# Designing a minibinder for a Nitrospira DUF4258 protein

The target is a DUF4258 domain-containing protein from an unclassified Nitrospira.

Target sequence: MATSPIENIIYASPEKLREIYKKSQYPKLIREGKLTREILKDNELDAERLNETDFPSGTRTQTIIYYDFSNAELYVKVHQYVLPNGNIAGSGKPDPKVIVHNGIRYCFASPGSDLLQQT

Starting binder: MTLFEKILEKARRGDFSEELVREAEELYRELKRLFGEKVEEPEINPKEVHSEEERKRYVKSLFKILFDIPDDPSQEEKQRELRRAAFELFRLLA

Predicted complex (target, then binder):
């Protein structure tokens, strides 16, 4: 009886989130500028972080949300590393961390997390 | 009325006074109590906030922090409410 309706949240692996993102309308909506973009974090990696990665000096870490003021069902939070040349590192695509898709909020969980055992 | 609702009501009126900044600082402390180390440090130092435009940026920066807090199943409804308030604040400041 104390259970709230949280079944609209699903914790998903990085691979599952990328799959949902790729099949969604978000990449198209973002390319076409149809979602409001808000940068949550945008920092140049310091020397310590560069030593922990293979990224060139000048690489930036960014966390960005894309959403629609009039439609709360349109929301995605992504993370990316942006190289000094402006390209996104790795796959060349942003890494989704939260996606609202078909009424479900899909949230990142680390591999091996107990959160991946949810319904 | 919750603290973020008080902040939002002031923002709707265009009231970006020093009182609003103090309320935003208190909201930040409440977030730290609820979510601990998962709450990022504010990008903007409130002691360096003097003009109305700087106060708007400060309040916005605090509401941005809400989106970096990992989703917590035990706080789902509260986090949903906070996100909705943040979206309205972003619209008002756009």
């Amino acid at each position: 009886m104390a259970t709230s309706p949280i079944e609209n949240i699903i914790y998903a692996s990085p691979e599952k989130l990328r799959e949902i993102y790729k099949k969604s309308q978000y990449p198209k909506l973002i390319r076409e500028g149809k979602l409001t973009r808000e940068i949550l974090k945008d920092n140049e990696l310091d020397a310590e972080r560069l030593n922990e990665t293979d990224f060139p000096s000048g690489t930036r870490t960014q966390t960005i949300i894309y959403y629609d003021f009039s439609n709360a069902e349109l929301y995605v939070k992504v993370h990316q590393y942006v190289l000094p040349n402006g390209n996104i590192a790795g796959s060349g695509k942003p890494d989704p961390k939260v996606i609202v898709h078909n009424g479900i909020r899909y949230c990142f969980a680390s591999p091996g997390s107990d959160l991946l055992q949810q319904t | 009325m919750t603290l973020f609702e008080k902040i939002l009501e002031k923002a709707r009126r265009g009231d970006f006074s020093e009182e609003l900044v103090r309320e935003a600082e208190e909201l930040y402390r409440e977030l730290k109590r609820l979510f601990g180390e998962k709450v990022e440090e504010p990008e903007i130092n409130p002691k360096e906030v003097h003009s109305e435009e700087e106060r708007k940026r400060y309040v916005k920066s605090l509401f941005k922090i809400l989106f970096d807090i990992p989703d917590d199943p035990s706080q789902e409804e509260k986090q949903r409410e906070l996100r909705r308030a943040a979206f309205e604040l972003f619209r008002l400041l756009a």

All structures and effects described here come from computation, and none has been measured in an experiment.

## The binder's loop and C-terminal helix

What does P73A do in the first round? It is predicted to be strongly deleterious. In the starting binder, loop residue P73 rests against the target's Y11, but with alanine the binder cannot be placed reliably. Proline may both stiffen the loop and offer its ring to the tyrosine. The starting binder remains the working design.

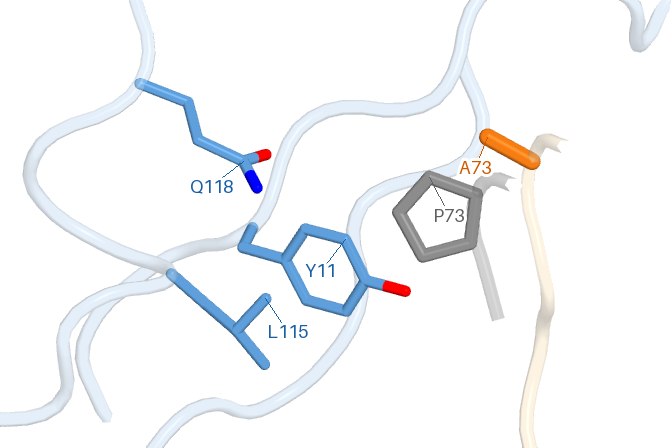
P73A is shown near the target's Y11, L115 and Q118, with the old side chain gray, the new one orange and target residues blue. In every panel, a dashed line is a polar contact in that particular model; the description keeps to bonds found in a majority of the models.

How does L62I+R91K fare? The pair is predicted to be beneficial and enters the working design. Position 62 in helix 3 has no lasting target contact with either residue, while K91 in helix 4 lies against the target's F69, as arginine did. These contacts do not explain the gain.

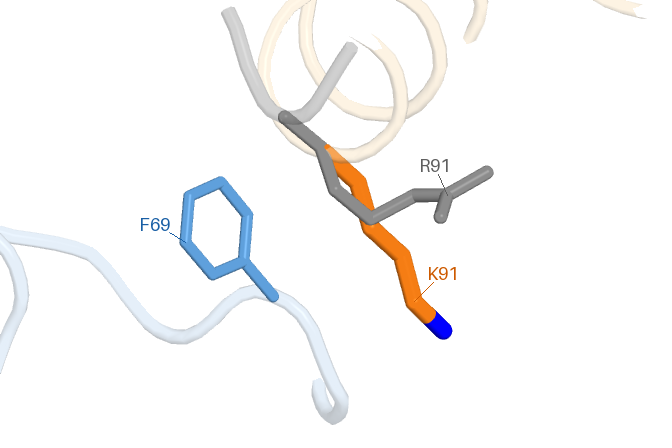
R91K is shown beside the target's F69.

## Helix 3 and the surrounding positions

What happens with D68L? The swap is predicted to be highly beneficial and is kept. Aspartate at this helix 3 position only grazes the target's L40, K41, T63 and K77, whereas leucine settles against L40 and T63. Despite the nearby lysines, the spot seems to reward nonpolar surface more than negative charge.

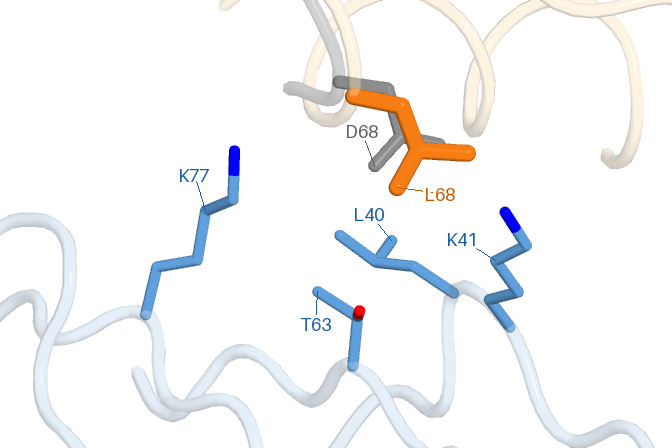
D68L is shown among the target's L40, K41, T63 and K77.

What about its neighbor, F67M? This swap is predicted to be deleterious and is dropped. The binder's F67 packs against the target's L40, I65 and Y75. Methionine keeps only L40 of these, along with a backbone hydrogen bond to the target's K77. The binder's L68, F87 and F90 pick up contacts, but its D71 loses a backbone hydrogen bond to the target's Y11. In this setting, the slimmer side chain may cover the hydrophobic patch less well.

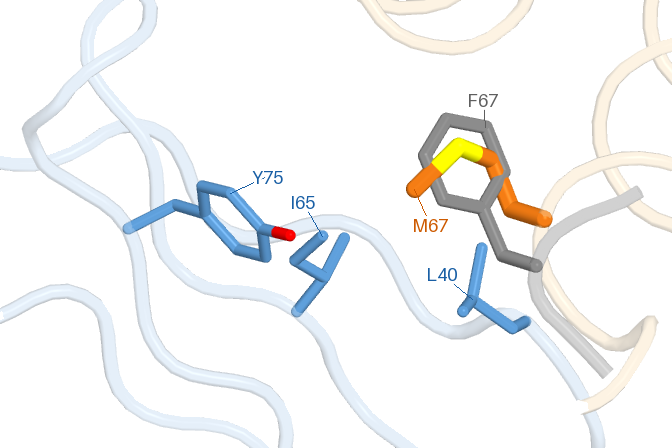
F67M is shown with the target's L40, I65 and Y75.

What comes of F67W+D71W+E76Y+K91L? The combination is predicted to be severely deleterious, and no dependable binding position emerges. In the working design, loop residue D71 forms a salt bridge with the target's R105 and touches C107, while E76 in helix 4 meets the target's I9. Losing that charge pair or crowding the interface with larger rings could be responsible, but the four swaps cannot be separated. None is kept.

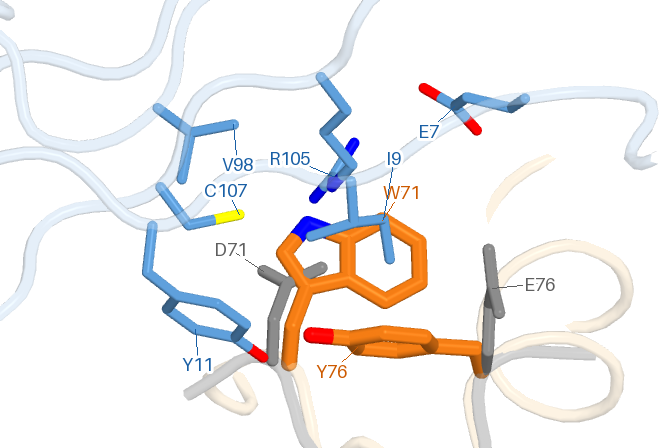
D71W and E76Y are overlaid on the working design's pose near the target's I9, Y11, R105 and C107.

How does the design respond to F4E+E48D? The effect is predicted to be neutral, so the working design stands. Neither position 4 in helix 1 nor loop position 48 holds a stable contact with the target, before or after.

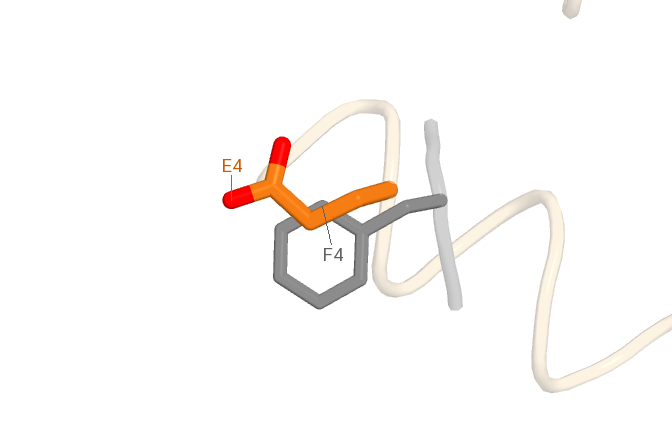
F4E is shown with no target residue near enough to draw.

What is the effect of R29E+H50K+F67M+R84E? This round is predicted to be beneficial, and all four swaps join the working design. Positions 29 and 50 make no consistent contact, and E84 merely brushes the target's S4. M67 now reaches both L40 and Y75 on the target. The binder's E43 gains a hydrogen bond to the target's N43 and its L68 adds the target's K41, while its F90 loses the target's Y67.

Since F67M alone was deleterious, the other swaps apparently offset it or change how it fits. The contacts do not reveal which one matters.

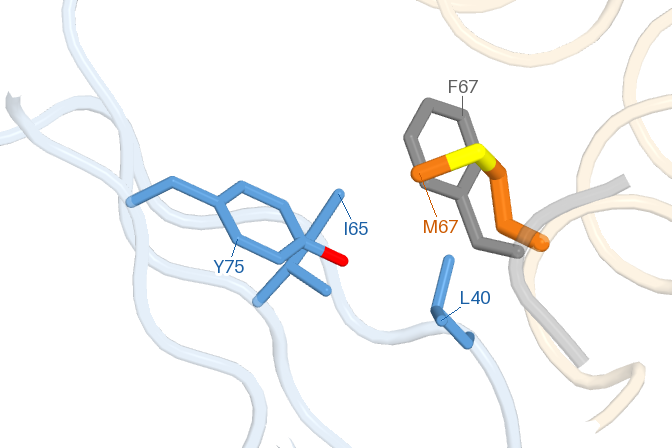
F67M is shown next to the target's L40, I65 and Y75.

And D71N+E84Q? Turning these two acids into amides is predicted to be strongly deleterious, leaving the binder's placement uncertain, and the pair is discarded. E84 hardly meets the target, whereas D71 lies against the target's Y11 and C107 and pairs with R105. Asparagine keeps the shape but cannot form that salt bridge, making it the likelier cause, although it is not tested alone.

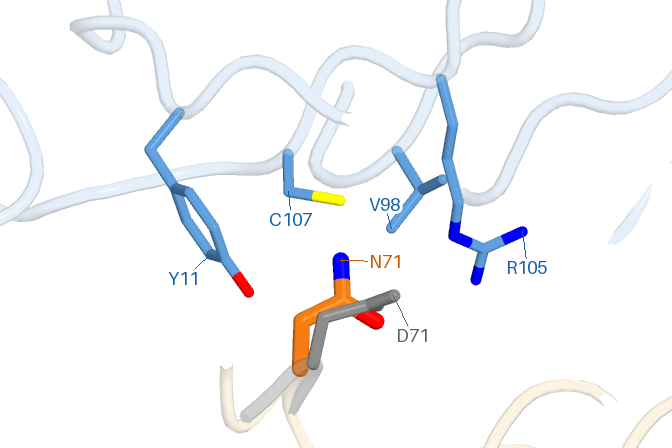
D71N is overlaid on the working design's pose beside the target's Y11, V98, R105 and C107.

## Where helices 3 and 4 meet the target's strands

What does K64S do? It is predicted to be deleterious by a wide margin and is not adopted. K64 in helix 3 packs against the target's E38 and L40, forms a salt bridge with E38 and hydrogen-bonds to the backbone of I39. With serine the binder docks differently, and position 64 only skims the target's I65 and Y75. Lysine's length and charge probably help hold the helix in register.

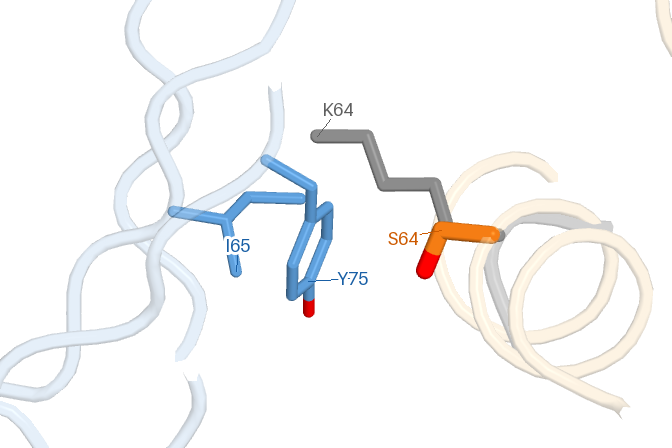
K64S is shown near the target's I65 and Y75, with the working design overlaid on the variant's pose.

How does E43V+K64W+E88K+K91D turn out? The set is predicted to be severely deleterious, yields no trustworthy complex and is set aside. Valine cannot make the binder's E43 hydrogen bond, and aspartate puts a short acid where K91 met the target's F69. Position 88 had no regular contact. Tryptophan cannot supply K64's salt bridge, which fits the serine result without proving the cause.

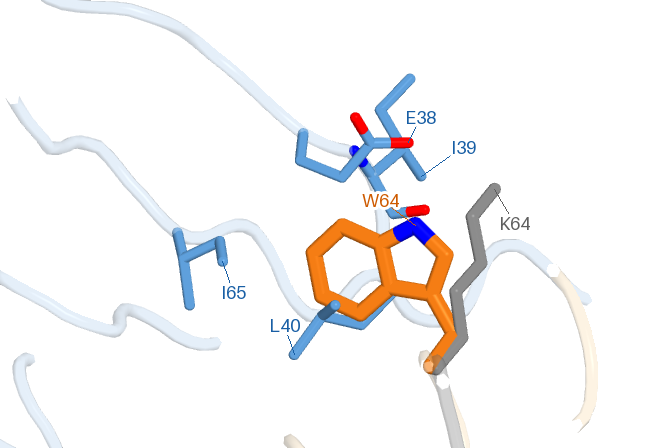
K64W is overlaid on the working design's pose near the target's E38, I39, L40 and I65.

What follows from E43D+L68D+F87Y+K91R? A strongly deleterious effect is predicted, with no reliable docking, so the working design is unchanged. L68D removes the leucine that contacts the target's L40, K41 and T63. F87Y adds a hydroxyl to a ring nestled against the target's Y67 and Y75, and the other two swaps preserve charge. Earlier designs docked with D68, so the other swaps may well contribute.

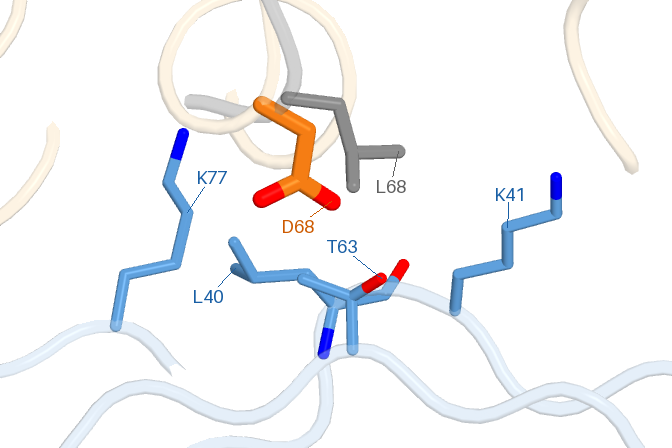
L68D is overlaid on the working design's pose among the target's L40, K41, T63 and K77.

What about L68D+E76K+E84R+F90M? These swaps are predicted to be highly deleterious and are not kept. D68 retains only the target's L40, M90 makes glancing contacts, and R84 just reaches the target's T3. K76 still meets the target's I9 and adds a hydrogen bond to the backbone of E7. Elsewhere, the binder's E43 and K64 lose hydrogen bonds, and its R83 loses a salt bridge to the target's E7. The thinner packing at 68 agrees with the earlier preference for leucine, though the loss may have several sources.

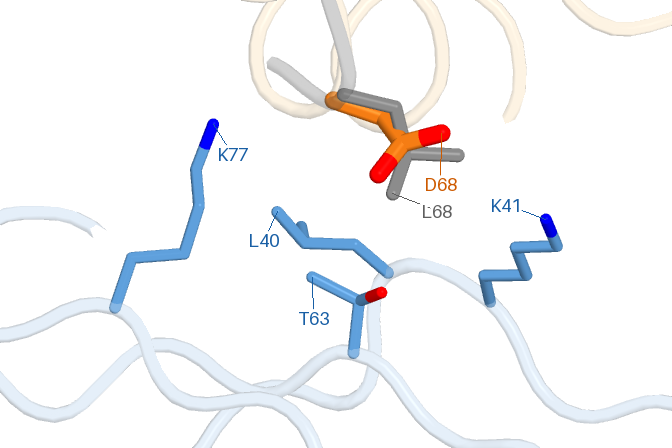
L68D is shown with the target's L40, K41, T63 and K77.

## Helix 4 and its neighbors

What happens with F90W? The prediction is deleterious, and phenylalanine stays. F90 leans on the target's E38, and tryptophan keeps that contact while adding the target's Y67. However, the binder's E43 loses its hydrogen bond. The larger ring may shift the binder a little, and an extra contact need not mean a better fit.

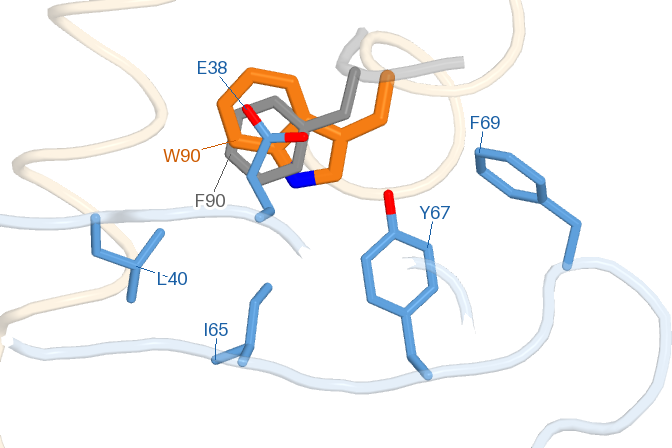
F90W is shown among the target's E38, L40, I65, Y67 and F69.

How does E43L+R83E compare? The pair is predicted to be neutral and is not carried forward. The binder's R83 pairs with the target's E7 but also sits against the like-charged R105. E83 instead forms a salt bridge with R105 and touches the target's Y75. Meanwhile, L43 gives up the hydrogen bond to the target's N43, the binder's R80 comes close to R105, and its M67 loses Y75. Gains and losses may cancel.

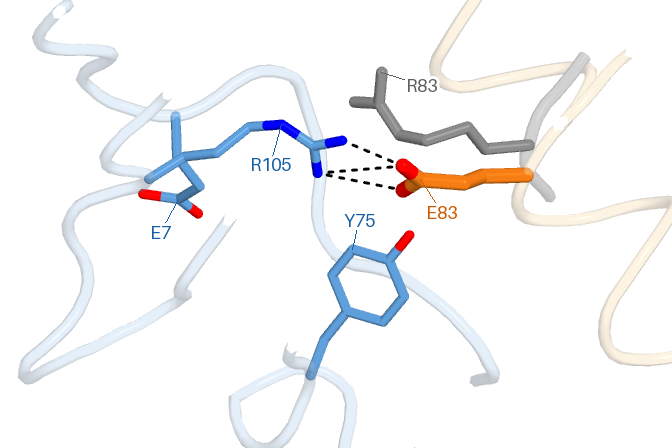
R83E is shown with the target's E7, Y75 and R105.

What does R83H do? It is predicted to be neutral, so arginine remains. Histidine loses the salt bridge to the target's E7 and only brushes R105. Arginine's attraction to one and repulsion from the other may add up to little.

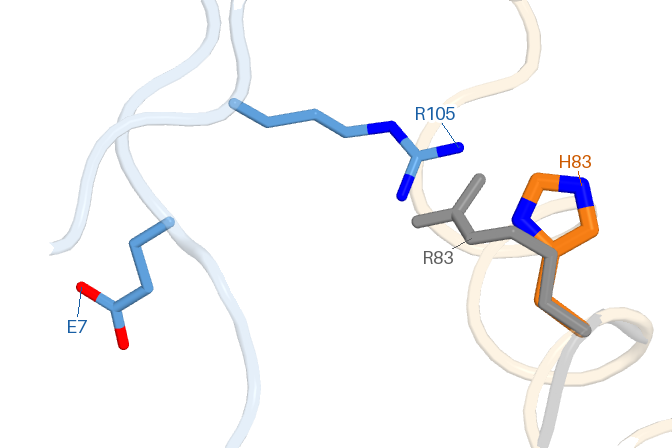
R83H is shown near the target's E7 and R105.

What results from K64V+M67K+E76Y+R80K? The combination is predicted to be strongly deleterious and is dropped. The binder docks in a different way, with V64 on the target's Y67 and Y75, K67 by its F69 and A72, and Y76 on its T3. K80 lacks the contacts that R80 made with the target's P5 and E7. Removing K64 while placing a charge at the hydrophobic position 67 plausibly dislodges helix 3.

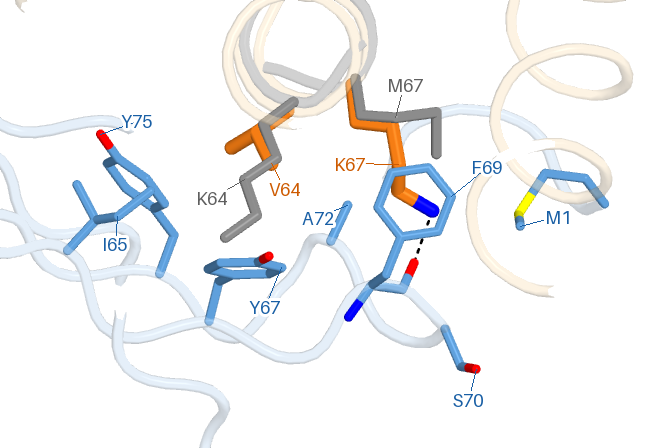
M67K and K64V are shown near the target's Y67, F69, A72 and Y75, with the working design overlaid on the variant's pose.

How does E40K+M67I+D71R+R83Q fare? It is predicted to be severely deleterious, with no credible placement, and the working design holds. The binder's E40 and D71 form salt bridges with the target's K41 and R105, respectively, so reversing both charges probably turns attraction into repulsion. The branched I67 and uncharged Q83 cannot be judged separately.

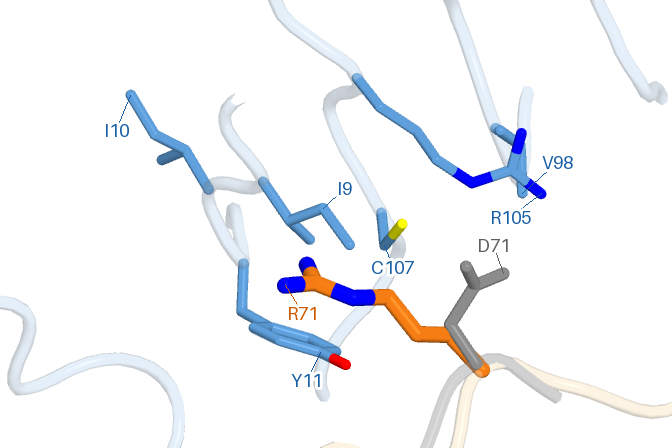
D71R is overlaid on the working design's pose near the target's I9, Y11, R105 and C107.

What is the effect of F90M? This swap is predicted to be deleterious and is not retained. Methionine only skims the target's E38, I65, Y67 and F69, where phenylalanine packed against E38, and the binder's E43 again loses its hydrogen bond. Taken with F90W, this suggests that phenylalanine's size and shape suit the site.

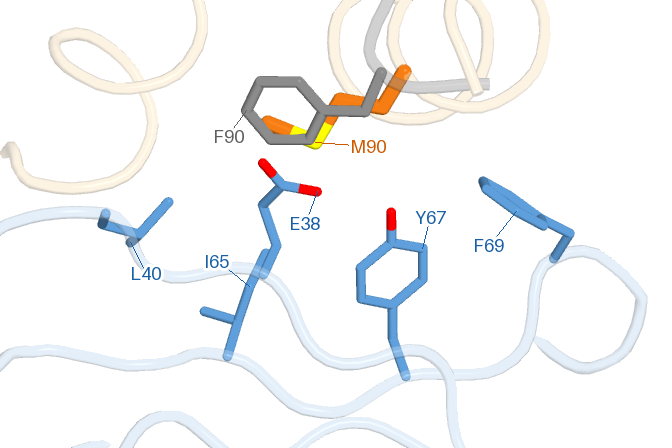
F90M is shown among the target's E38, L40, I65, Y67 and F69.

## The whole interface

The best design comes from round 7 and carries R29E+H50K+L62I+F67M+D68L+R84E+R91K. It is predicted to be a large improvement on the start, with a confidently modelled interface.

Final binder: MTLFEKILEKARRGDFSEELVREAEELYEELKRLFGEKVEEPEINPKEVKSEEERKRYVKSIFKILMLIPDDPSQEEKQRELREAAFELFKLLA

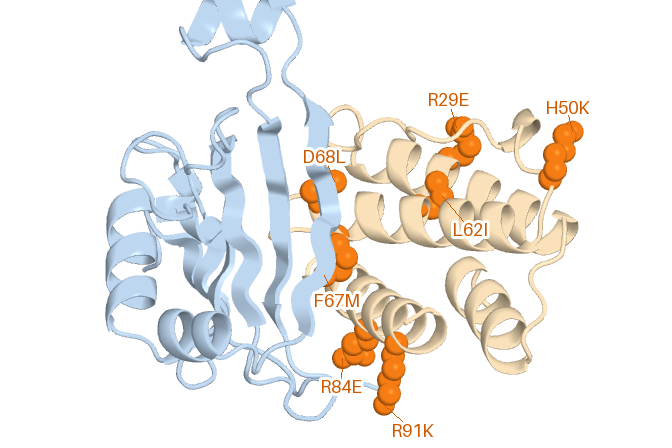
The final complex is shown with the target pale blue, the binder pale orange and the side chains that differ from the start as orange spheres.

The predictions favor a hydrophobic center, with the binder's L68 on the target's L40 and T63, and phenylalanines at binder positions 87 and 90 near the target's Y67, Y75 and E38. Binder position 67 suits a nonpolar residue, though methionine comes out ahead only alongside other swaps.

Around that center, the predictions favor the binder's K64 against the target's E38 and its P73 against the target's Y11, each supported by a single swap. They also favor keeping the binder's D71 and E40 opposite the target's R105 and K41, although that evidence comes only from combined swaps. Binder position 83 appears tolerant.

The changes they disfavor are replacing K64 or P73, returning to aspartate at 68, putting tryptophan or methionine at 90 and, less certainly, removing the negative charge at 71.